# Side-chain swaps in a nanobody modelled against a DUF4440 protein

The target was a DUF4440 domain-containing protein from Sphingomonadaceae, and the sequence used may represent one domain of it. The site lay mostly on β-strands, where aromatic and aliphatic side chains were bordered by charged ones. The binder was a 122-residue nanobody (VHH). All structures and binding outcomes were computed, and none was tested by experiment.

Target sequence: MSEQDVREIVARLETVRMDALLRGDVATLDDITSDRYIHIESTGRRRSKAEFLDGLARAEFRFESFDIEENRIIARPEFAYAVGSYRNRIRTREGLNPVKHARHVRIYEKENGVWRNVFHQATESTT

Starting nanobody: DVQLVESGGGSVQAGGSLRLSCAASGRTFTRIIMAWFRQAPGKEREFVVAIILFLGSTSYADSVKGRFTISVDNAKDTVYLQMNSLKPEDTAVYYCAAFVLTKDGRLFYDYWGLGTQVTVSS

Structure prediction before any mutation:
Amino acid sequence: MSEQDVREIVARLETVRMDALLRGDVATLDDITSDRYIHIESTGRRRSKAEFLDGLARAEFRFESFDIEENRIIARPEFAYAVGSYRNRIRTREGLNPVKHARHVRIYEKENGVWRNVFHQATESTT
Amino acid sequence: DVQLVESGGGSVQAGGSLRLSCAASGRTFTRIIMAWFRQAPGKEREFVVAIILFLGSTSYADSVKGRFTISVDNAKDTVYLQMNSLKPEDTAVYYCAAFVLTKDGRLFYDYWGLGTQVTVSS
């Protein structure tokens, strides 16, 4: 499998993930996310796969908008990472948050022939 | 700031072995991915191997699978590359690279070492 093939797969997974987050589509997120997943929010809050999906399923948070501005994909034979920036607005039980502008990394790993998201970390952008 | 320092390069005959080391100094960041790249004269820099530190997962270029092994000593903040069954085609400057999150948790950066020469003669 070429690096270009991996970049195309991961680019598709990035789109699928963004759409699933916007729709609150937990089943799709469960399918594309590794059981080993670590999620670090821009606030520093750490979640496992189960914690992240459960929060979405219970409407602890939901995405009102989500725009990926930059997303560079770096492919290797057995893993790849997407590095970039995004803007979103999140609604919580406390109300609608201001637009958040952040930088991210997501790591994808090939598990038994299937590519899944194993890591997400964001940090709030100052620009 | 942070420096990655490679060592262990040198000259060997084909079939020989070398072990490269990459030590991180400064300890002002969290390492996420460590990697080795190489560049032969007149060629583009090419990927050799990487490890995702929090998972221990490794990924090797096809040209080195079965011959090269990456390992980590977290106590020394050092990454190793064991190179066995060396071929003249492995002759290159080998660079250590790190993908990190800064100490304050705000930015992701790639850092590169200055490289160490490996020469494999026929």

Residues are numbered sequentially along each chain, without an antibody numbering scheme. In the starting model, the binder's CDR1 and CDR2 loops covered target Phe79 and Ile107, with CDR2 extending to Glu109, Val118 and Phe119. CDR3 lay over target Tyr81, Val83 and Arg103 to Val105, while the framework met target Arg76. Each step altered the current lead, meaning the best design so far, and was compared with it.

## Step 1: S59L

The CDR2 swap S59L was predicted to bind far worse than the starting design. Binder Ser59 had donated a hydrogen bond to the backbone of target Glu78 and rested against Glu78 and Phe79. Leucine adds bulk and has no hydroxyl, so it may have suited this partly polar spot poorly. The variant could not be placed reliably on the target and was dropped.

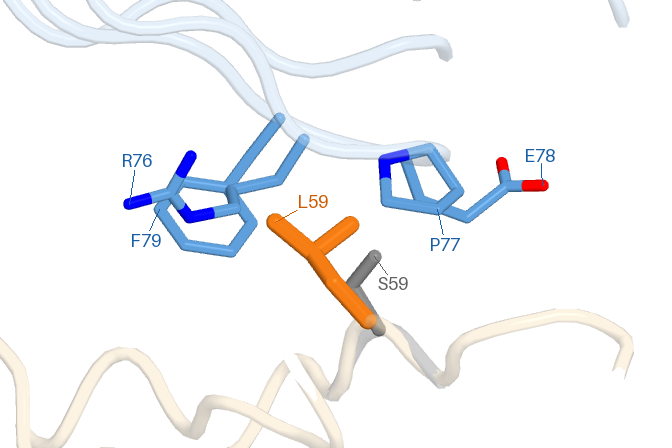
S59L laid onto the earlier pose near target Glu78 and Phe79, with the old side chain gray, the new one orange and target residues blue. Only one of the repeated predictions is pictured each time, with dashes for its possible hydrogen bonds; the description keeps to bonds found in a majority of the models.

## Step 2: S59R

S59R was predicted to diminish binding. Arginine could in principle pair with target Glu78, but no dependable arrangement of the complex emerged. Its long, flexible side chain may have been hard to accommodate where the binder's serine had approached the target backbone. The starting design remained the current lead.

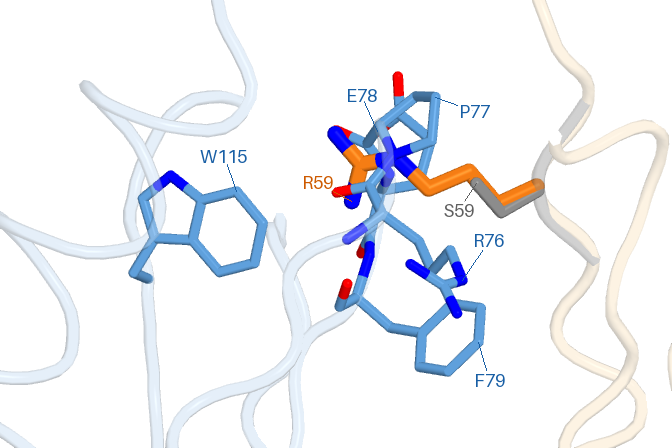
S59R superimposed on the earlier pose, with target Arg76 to Phe79 and Trp115.

## Step 3: I52V + S59T

With I52V + S59T, the nanobody was predicted to bind much worse. Binder Ile52, in CDR2, had contacted target Phe79, Ile107 and Glu109. Valine shortens that side chain, while threonine keeps the hydroxyl at binder position 59 but adds a methyl branch. The binding geometry became uncertain, and either swap could have been responsible. Neither was kept.

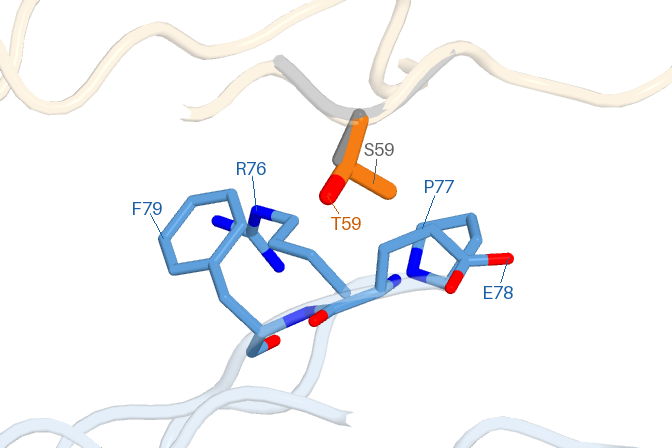
S59T in the variant overlaid on the earlier pose, beside target Arg76 to Phe79.

## Step 4: S57E + F108Y

The pair S57E + F108Y was predicted to diminish binding sharply and was discarded. Binder Ser57, in CDR2, had hydrogen-bonded to target Glu109, and binder Phe108, in CDR3, had lain against target His104 and Val105. Placing a glutamate next to another glutamate could cause repulsion. However, the variant gave no trustworthy pose, and this step alone could not separate the two swaps.

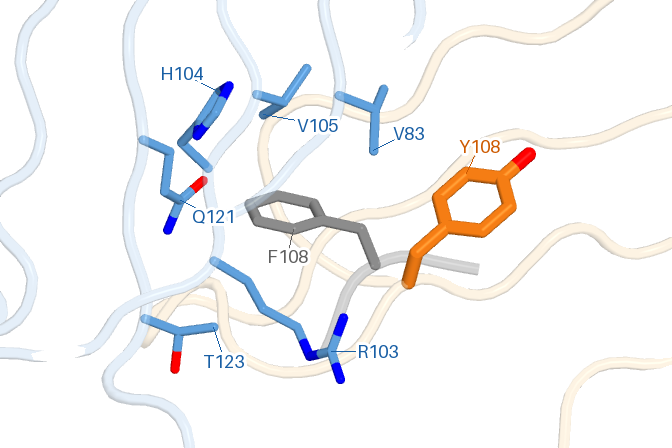
F108Y laid onto the earlier pose, near target Arg103, His104, Val105 and Gln121.

## Step 5: I33V

The I33V variant was predicted to bind worse. Binder Ile33, in CDR1, had sat against a hydrophobic cluster of target Phe79, Tyr81 and Ile107. Valine is only one carbon smaller, yet the complex could no longer be modelled with confidence, suggesting that the extra reach mattered. Isoleucine was retained.

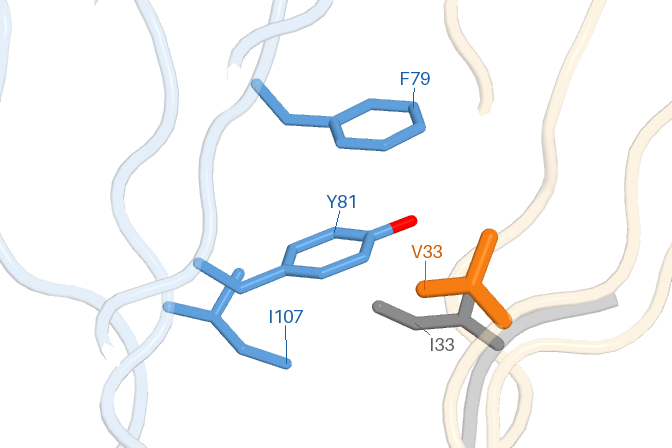
I33V beside target Phe79, Tyr81 and Ile107.

## Step 6: F99L + G105L

Together, the CDR3 swaps F99L + G105L were predicted to boost binding. Binder Phe99 had contacted target Tyr81, Val83 and Val105, and the smaller Leu99 kept Tyr81 and Val105. Binder position 105 stayed peripheral, grazing target Thr123 as glycine and target Arg103 as leucine.

Elsewhere, binder Ile32 reached target Val105, while binder Ser59 and Lys65 formed a hydrogen bond and a salt bridge, respectively, with target Glu78. Binder Ile33, Phe37 and Phe108 lost contact with target Phe79, Arg76 and His104, respectively. The gain may have reflected this wider resettling and could not be assigned to either swap. Both passed into the current lead.

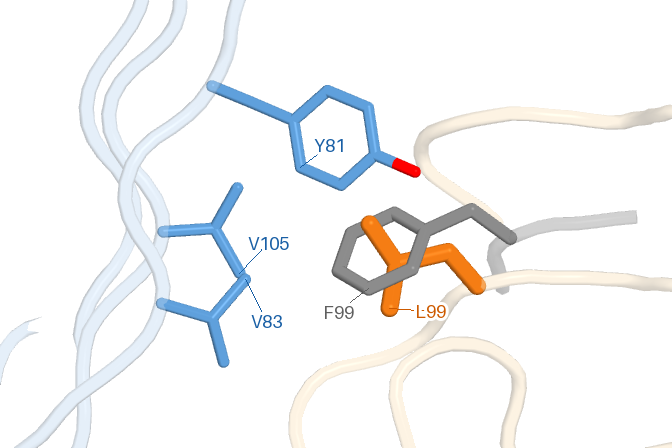
F99L with target Tyr81, Val83 and Val105.

## Step 7: Y109R

Y109R, also in CDR3, was predicted to bind far better and became the current lead. Binder Tyr109 had hydrogen-bonded to target Tyr81, whereas Arg109 made no persistent contact with the target, and the nanobody shifted position. Framework residues Phe37 and Phe47 gained contacts with target Arg76 and Phe79, respectively. Binder Ile52 traded target Phe79 for Glu109, and binder Ile32 drew away from target Val105 and Phe119.

The arginine's own contacts did not explain the gain. Replacing the tyrosine may have let the whole binding face settle more favorably, even at the cost of a hydrogen bond.

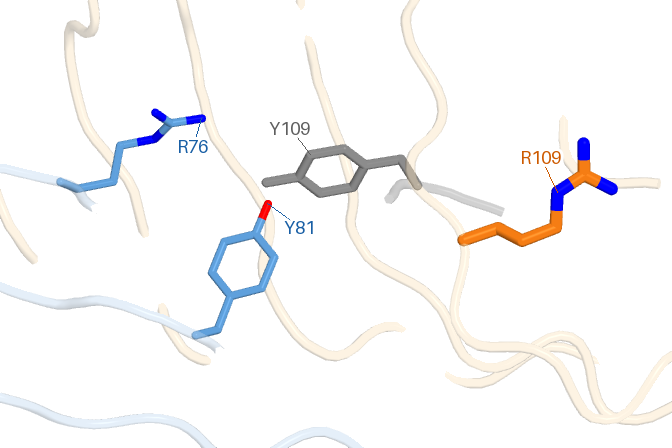
Y109R with target Arg76 and Tyr81.

## Step 8: L55G

L55G was predicted to diminish binding greatly. Binder Leu55, in CDR2, had covered target Arg36, Ile38 and Val118, but glycine merely brushed Ile38. Binder Ile52 also lost target Glu109, and binder Arg106 and Phe108 lost target Thr123. Removing the side chain probably uncovered a hydrophobic patch and loosened the fit as far away as CDR3. The swap was rejected.

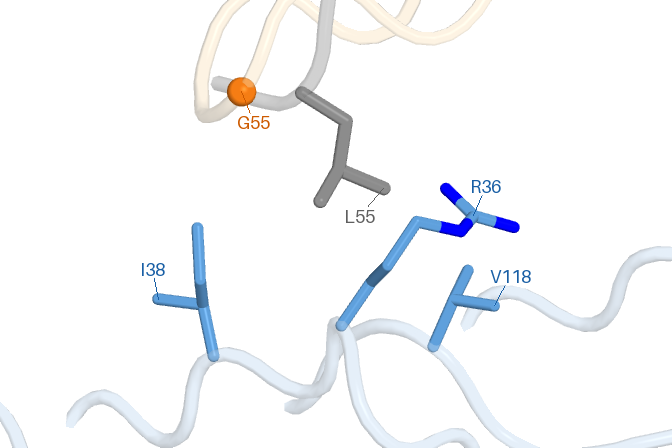
L55G near target Arg36, Ile38 and Val118.

## Step 9: S59H

The S59H variant was predicted to bind better and was carried forward. In the current lead, binder Ser59 had been left with only its contact to target Phe79. Histidine kept this, added packing against target Glu78 and Glu109, and hydrogen-bonded to Glu109. Its compact polar ring appeared suited to an aromatic residue flanked by acids. Leucine and arginine had been tried before the pose shifted, so the surroundings as well as the chemistry may have contributed to the contrast.

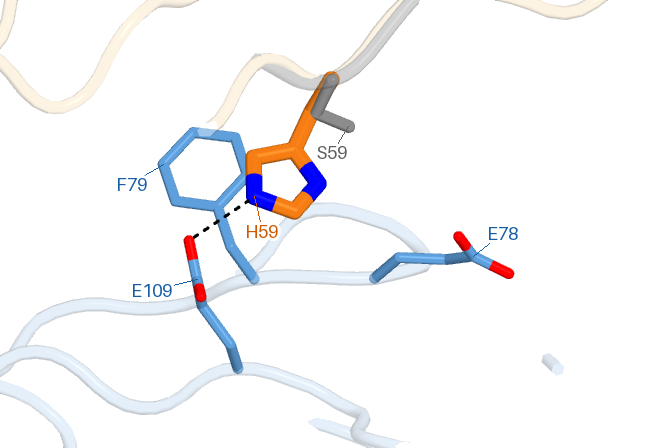
S59H among target Glu78, Phe79 and Glu109.

## Step 10: F108S

Binding was predicted to be far worse with F108S, which was not adopted. By this stage, binder Phe108 spanned target Arg103 to Val105 and Gln121 to Thr123. Serine held no lasting contact, and nearby binder Arg106 lost its hold on target Thr123, Glu124 and Thr126. New contacts from binder Ile32 to target Val105 and from binder Leu101 to target Gln121 did not compensate. The ring seemed to anchor this part of CDR3.

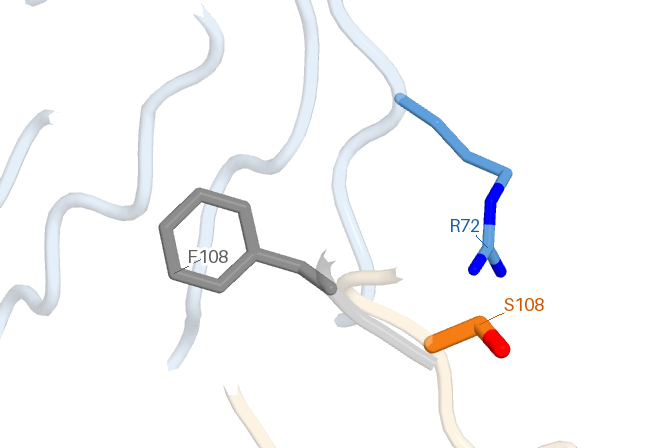
F108S with the old binder laid onto the new pose and target Arg72 drawn.

## Step 11: I32P + L55Y

I32P + L55Y was predicted to bind much worse. Binder Ile32 had only skimmed target Val105, Ile107, Phe119 and Gln121, while binder Leu55 had lain on target Arg36, Ile38 and Val118. Proline might have distorted CDR1, or tyrosine might have crowded the leucine's patch. With no reliable pose and neither swap tested alone, the cause stayed open. The current lead was unchanged.

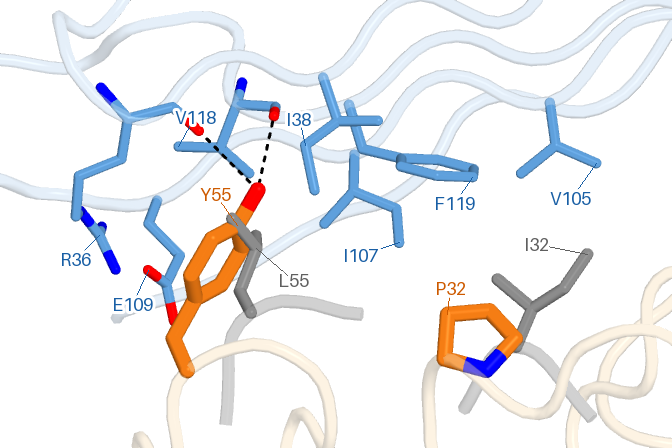
L55Y and I32P with target residues including Arg36, Ile38, Val105, Val118 and Phe119.

## Step 12: S57K + F108L

Combining S57K + F108L was predicted to diminish binding heavily. Lysine might have paired with target Glu109, but it is much longer than the binder serine that had hydrogen-bonded there. Leucine kept binder position 108 hydrophobic but lacked the flat ring that had spread across two target strands. No convincing complex was obtained and the effects could not be separated, so both swaps were set aside.

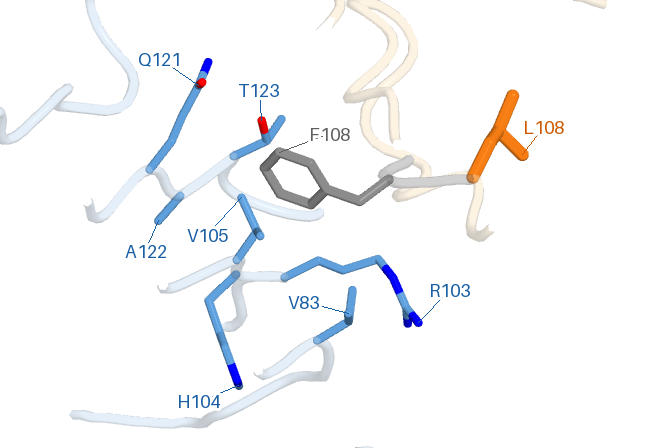
F108L near target Val83, Arg103 to Val105 and Gln121 to Thr123.

## Step 13: R106Y

R106Y was predicted to leave binding about the same. Binder Arg106, in CDR3, had contacted target Thr123 and Thr126 and hydrogen-bonded to the backbone of Glu124. Tyrosine instead rested against target Glu124 and Ser125. The target's C-terminal end apparently accepted either large side chain, and arginine stayed in the current lead.

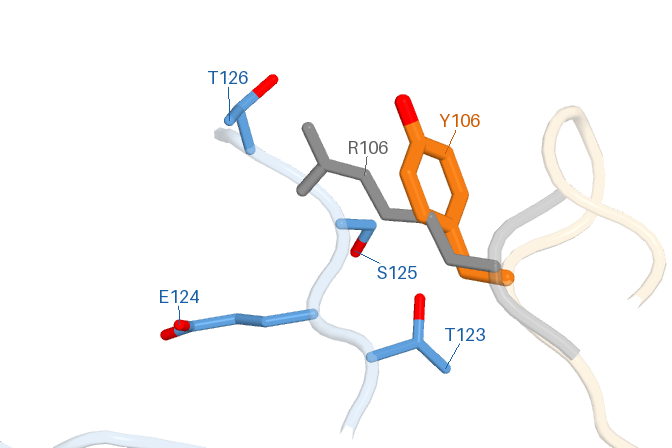
R106Y alongside target Thr123 to Thr126.

## Step 14: F54I

The CDR2 variant F54I was predicted to bind about as well as the current lead and did not replace it. Binder Phe54 had contacted target Ile40 and Phe119. Isoleucine kept Phe119 and exchanged Ile40 for Ile38, while binder Ile33 regained target Phe79. Hydrophobic bulk seemed sufficient here, with no need for an aromatic ring.

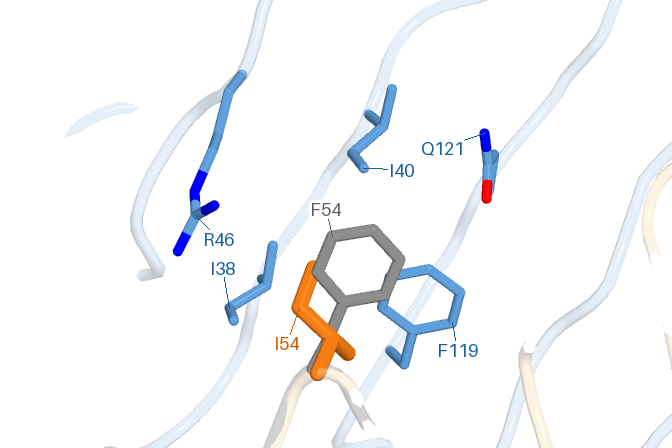
F54I with target Ile38, Ile40 and Phe119.

## Step 15: L107I

Little change in binding was predicted for L107I. Both isomers at this CDR3 position lay against target Arg103, so the location of the side-chain branch appeared unimportant. The binder kept its leucine.

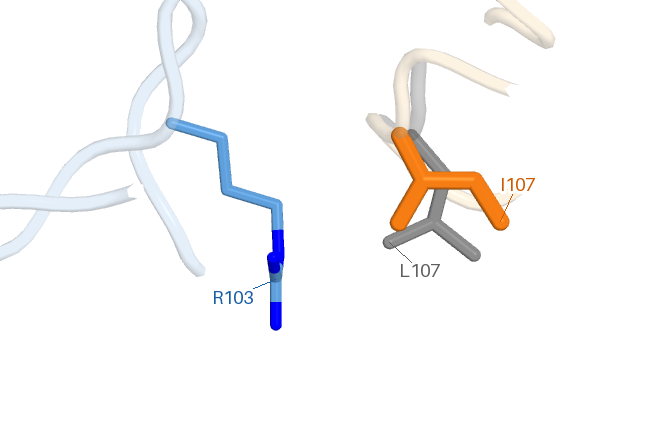
L107I next to target Arg103.

## Step 16: F108N

F108N was predicted to bind far worse and was dropped. Of the broad surface that binder Phe108 had covered, asparagine reached only target Arg103. As with serine, binder Arg106 lost target Thr123, Glu124 and Thr126. Binder Leu99 and Leu101 picked up target Val105 and Gln121, respectively, but a small polar group evidently could not stand in for the ring.

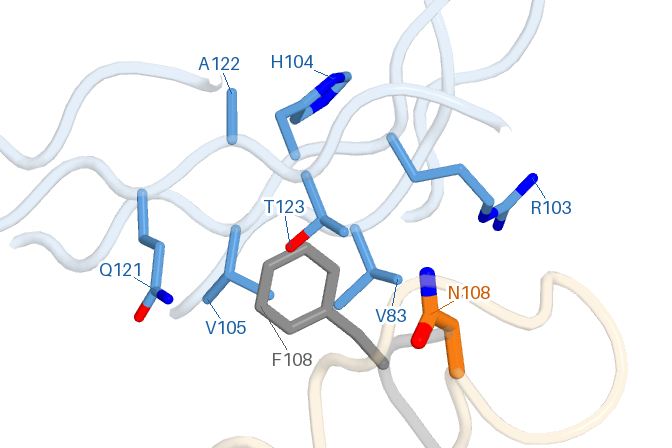
F108N with target Arg103 to Val105 and Gln121 to Thr123.

## Step 17: F108Y

On its own, F108Y was predicted to leave binding essentially unchanged. Tyrosine preserved the phenylalanine's contacts except for target Ala122, and it hydrogen-bonded to both the backbone and side chain of target Gln121. Binder Ile33 also regained target Phe79. The added bonds brought no clear benefit, perhaps because burying a hydroxyl costs its interactions with water, and Phe108 was retained. This tolerance pointed toward S57E as the liability in step 4, although that step had used an earlier design.

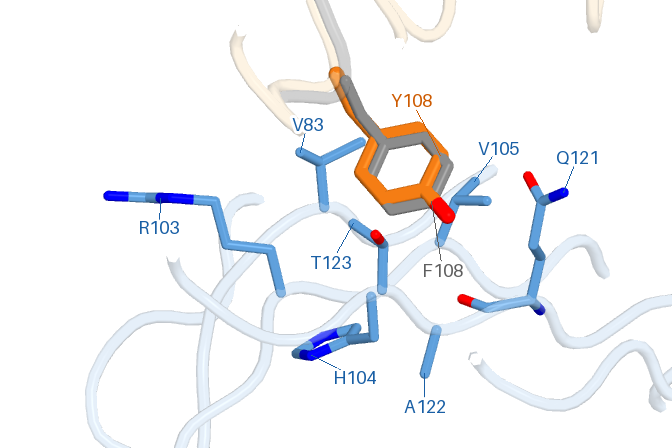
F108Y beside target Arg103 to Val105 and Gln121 to Thr123.

## Step 18: S57Y

S57Y was predicted to diminish binding and was not kept. Binder Ser57 had hydrogen-bonded to target Glu109, whereas tyrosine only packed against that residue, instead hydrogen-bonding to and resting on target Arg36. Binder Leu55 lost Arg36, and binder Phe108 lost target Thr123. The larger side chain may have displaced a neighbor while giving up a useful polar bond.

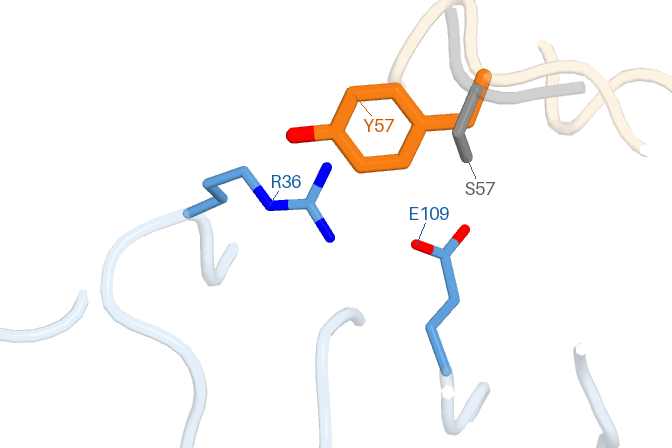
S57Y with target Arg36 and Glu109.

## The final design

The best design overall came from step 9 and carried S59H + F99L + G105L + Y109R. It was predicted to bind far better than the starting nanobody, and its interface was modelled with confidence.

Final nanobody: DVQLVESGGGSVQAGGSLRLSCAASGRTFTRIIMAWFRQAPGKEREFVVAIILFLGSTHYADSVKGRFTISVDNAKDTVYLQMNSLKPEDTAVYYCAALVLTKDLRLFRDYWGLGTQVTVSS

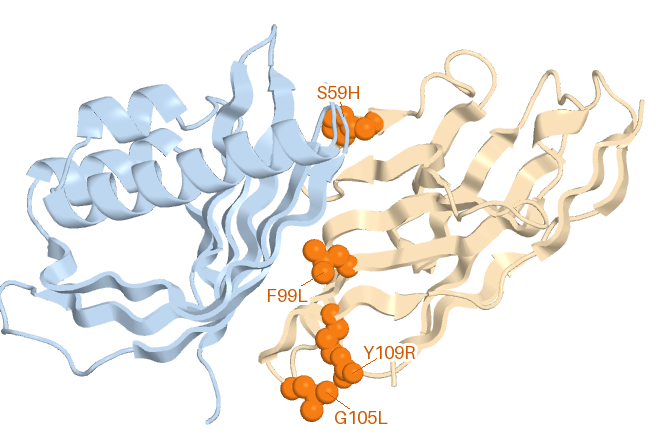
The whole final complex, with the target pale blue, the binder pale orange and side chains that differ from the start shown as orange spheres.

## What the predictions favored for this target

The predictions favored broad hydrophobic coverage of the target's strands. Binder position 108 needed an aromatic ring, phenylalanine or tyrosine, across target Arg103 to Val105 and Gln121 to Thr123. Binder Leu55 suited target Arg36, Ile38 and Val118, and binder Ile33 suited target Tyr81 and Ile107. Binder Ile52, Leu99 and the framework's Phe37 and Phe47 extended this coverage, although none was changed in isolation.

Around target Glu109, the models favored compact hydrogen-bond donors, namely binder Ser57 and His59. Binder Asp110 formed a salt bridge with target Arg72 and a hydrogen bond with target Tyr81, but was never varied. Arginine was strongly preferred to tyrosine at binder position 109, apparently through its effect on the pose. Binder positions 54, 106 and 107 each tolerated the one alternative tried.

The predictions argued against small polar residues at binder position 108, glycine at 55 and valine at 33. Leucine and arginine at binder position 59 fared poorly in the starting design. Every variant with a larger residue at binder position 57 was also predicted to bind worse, though only tyrosine was tested alone.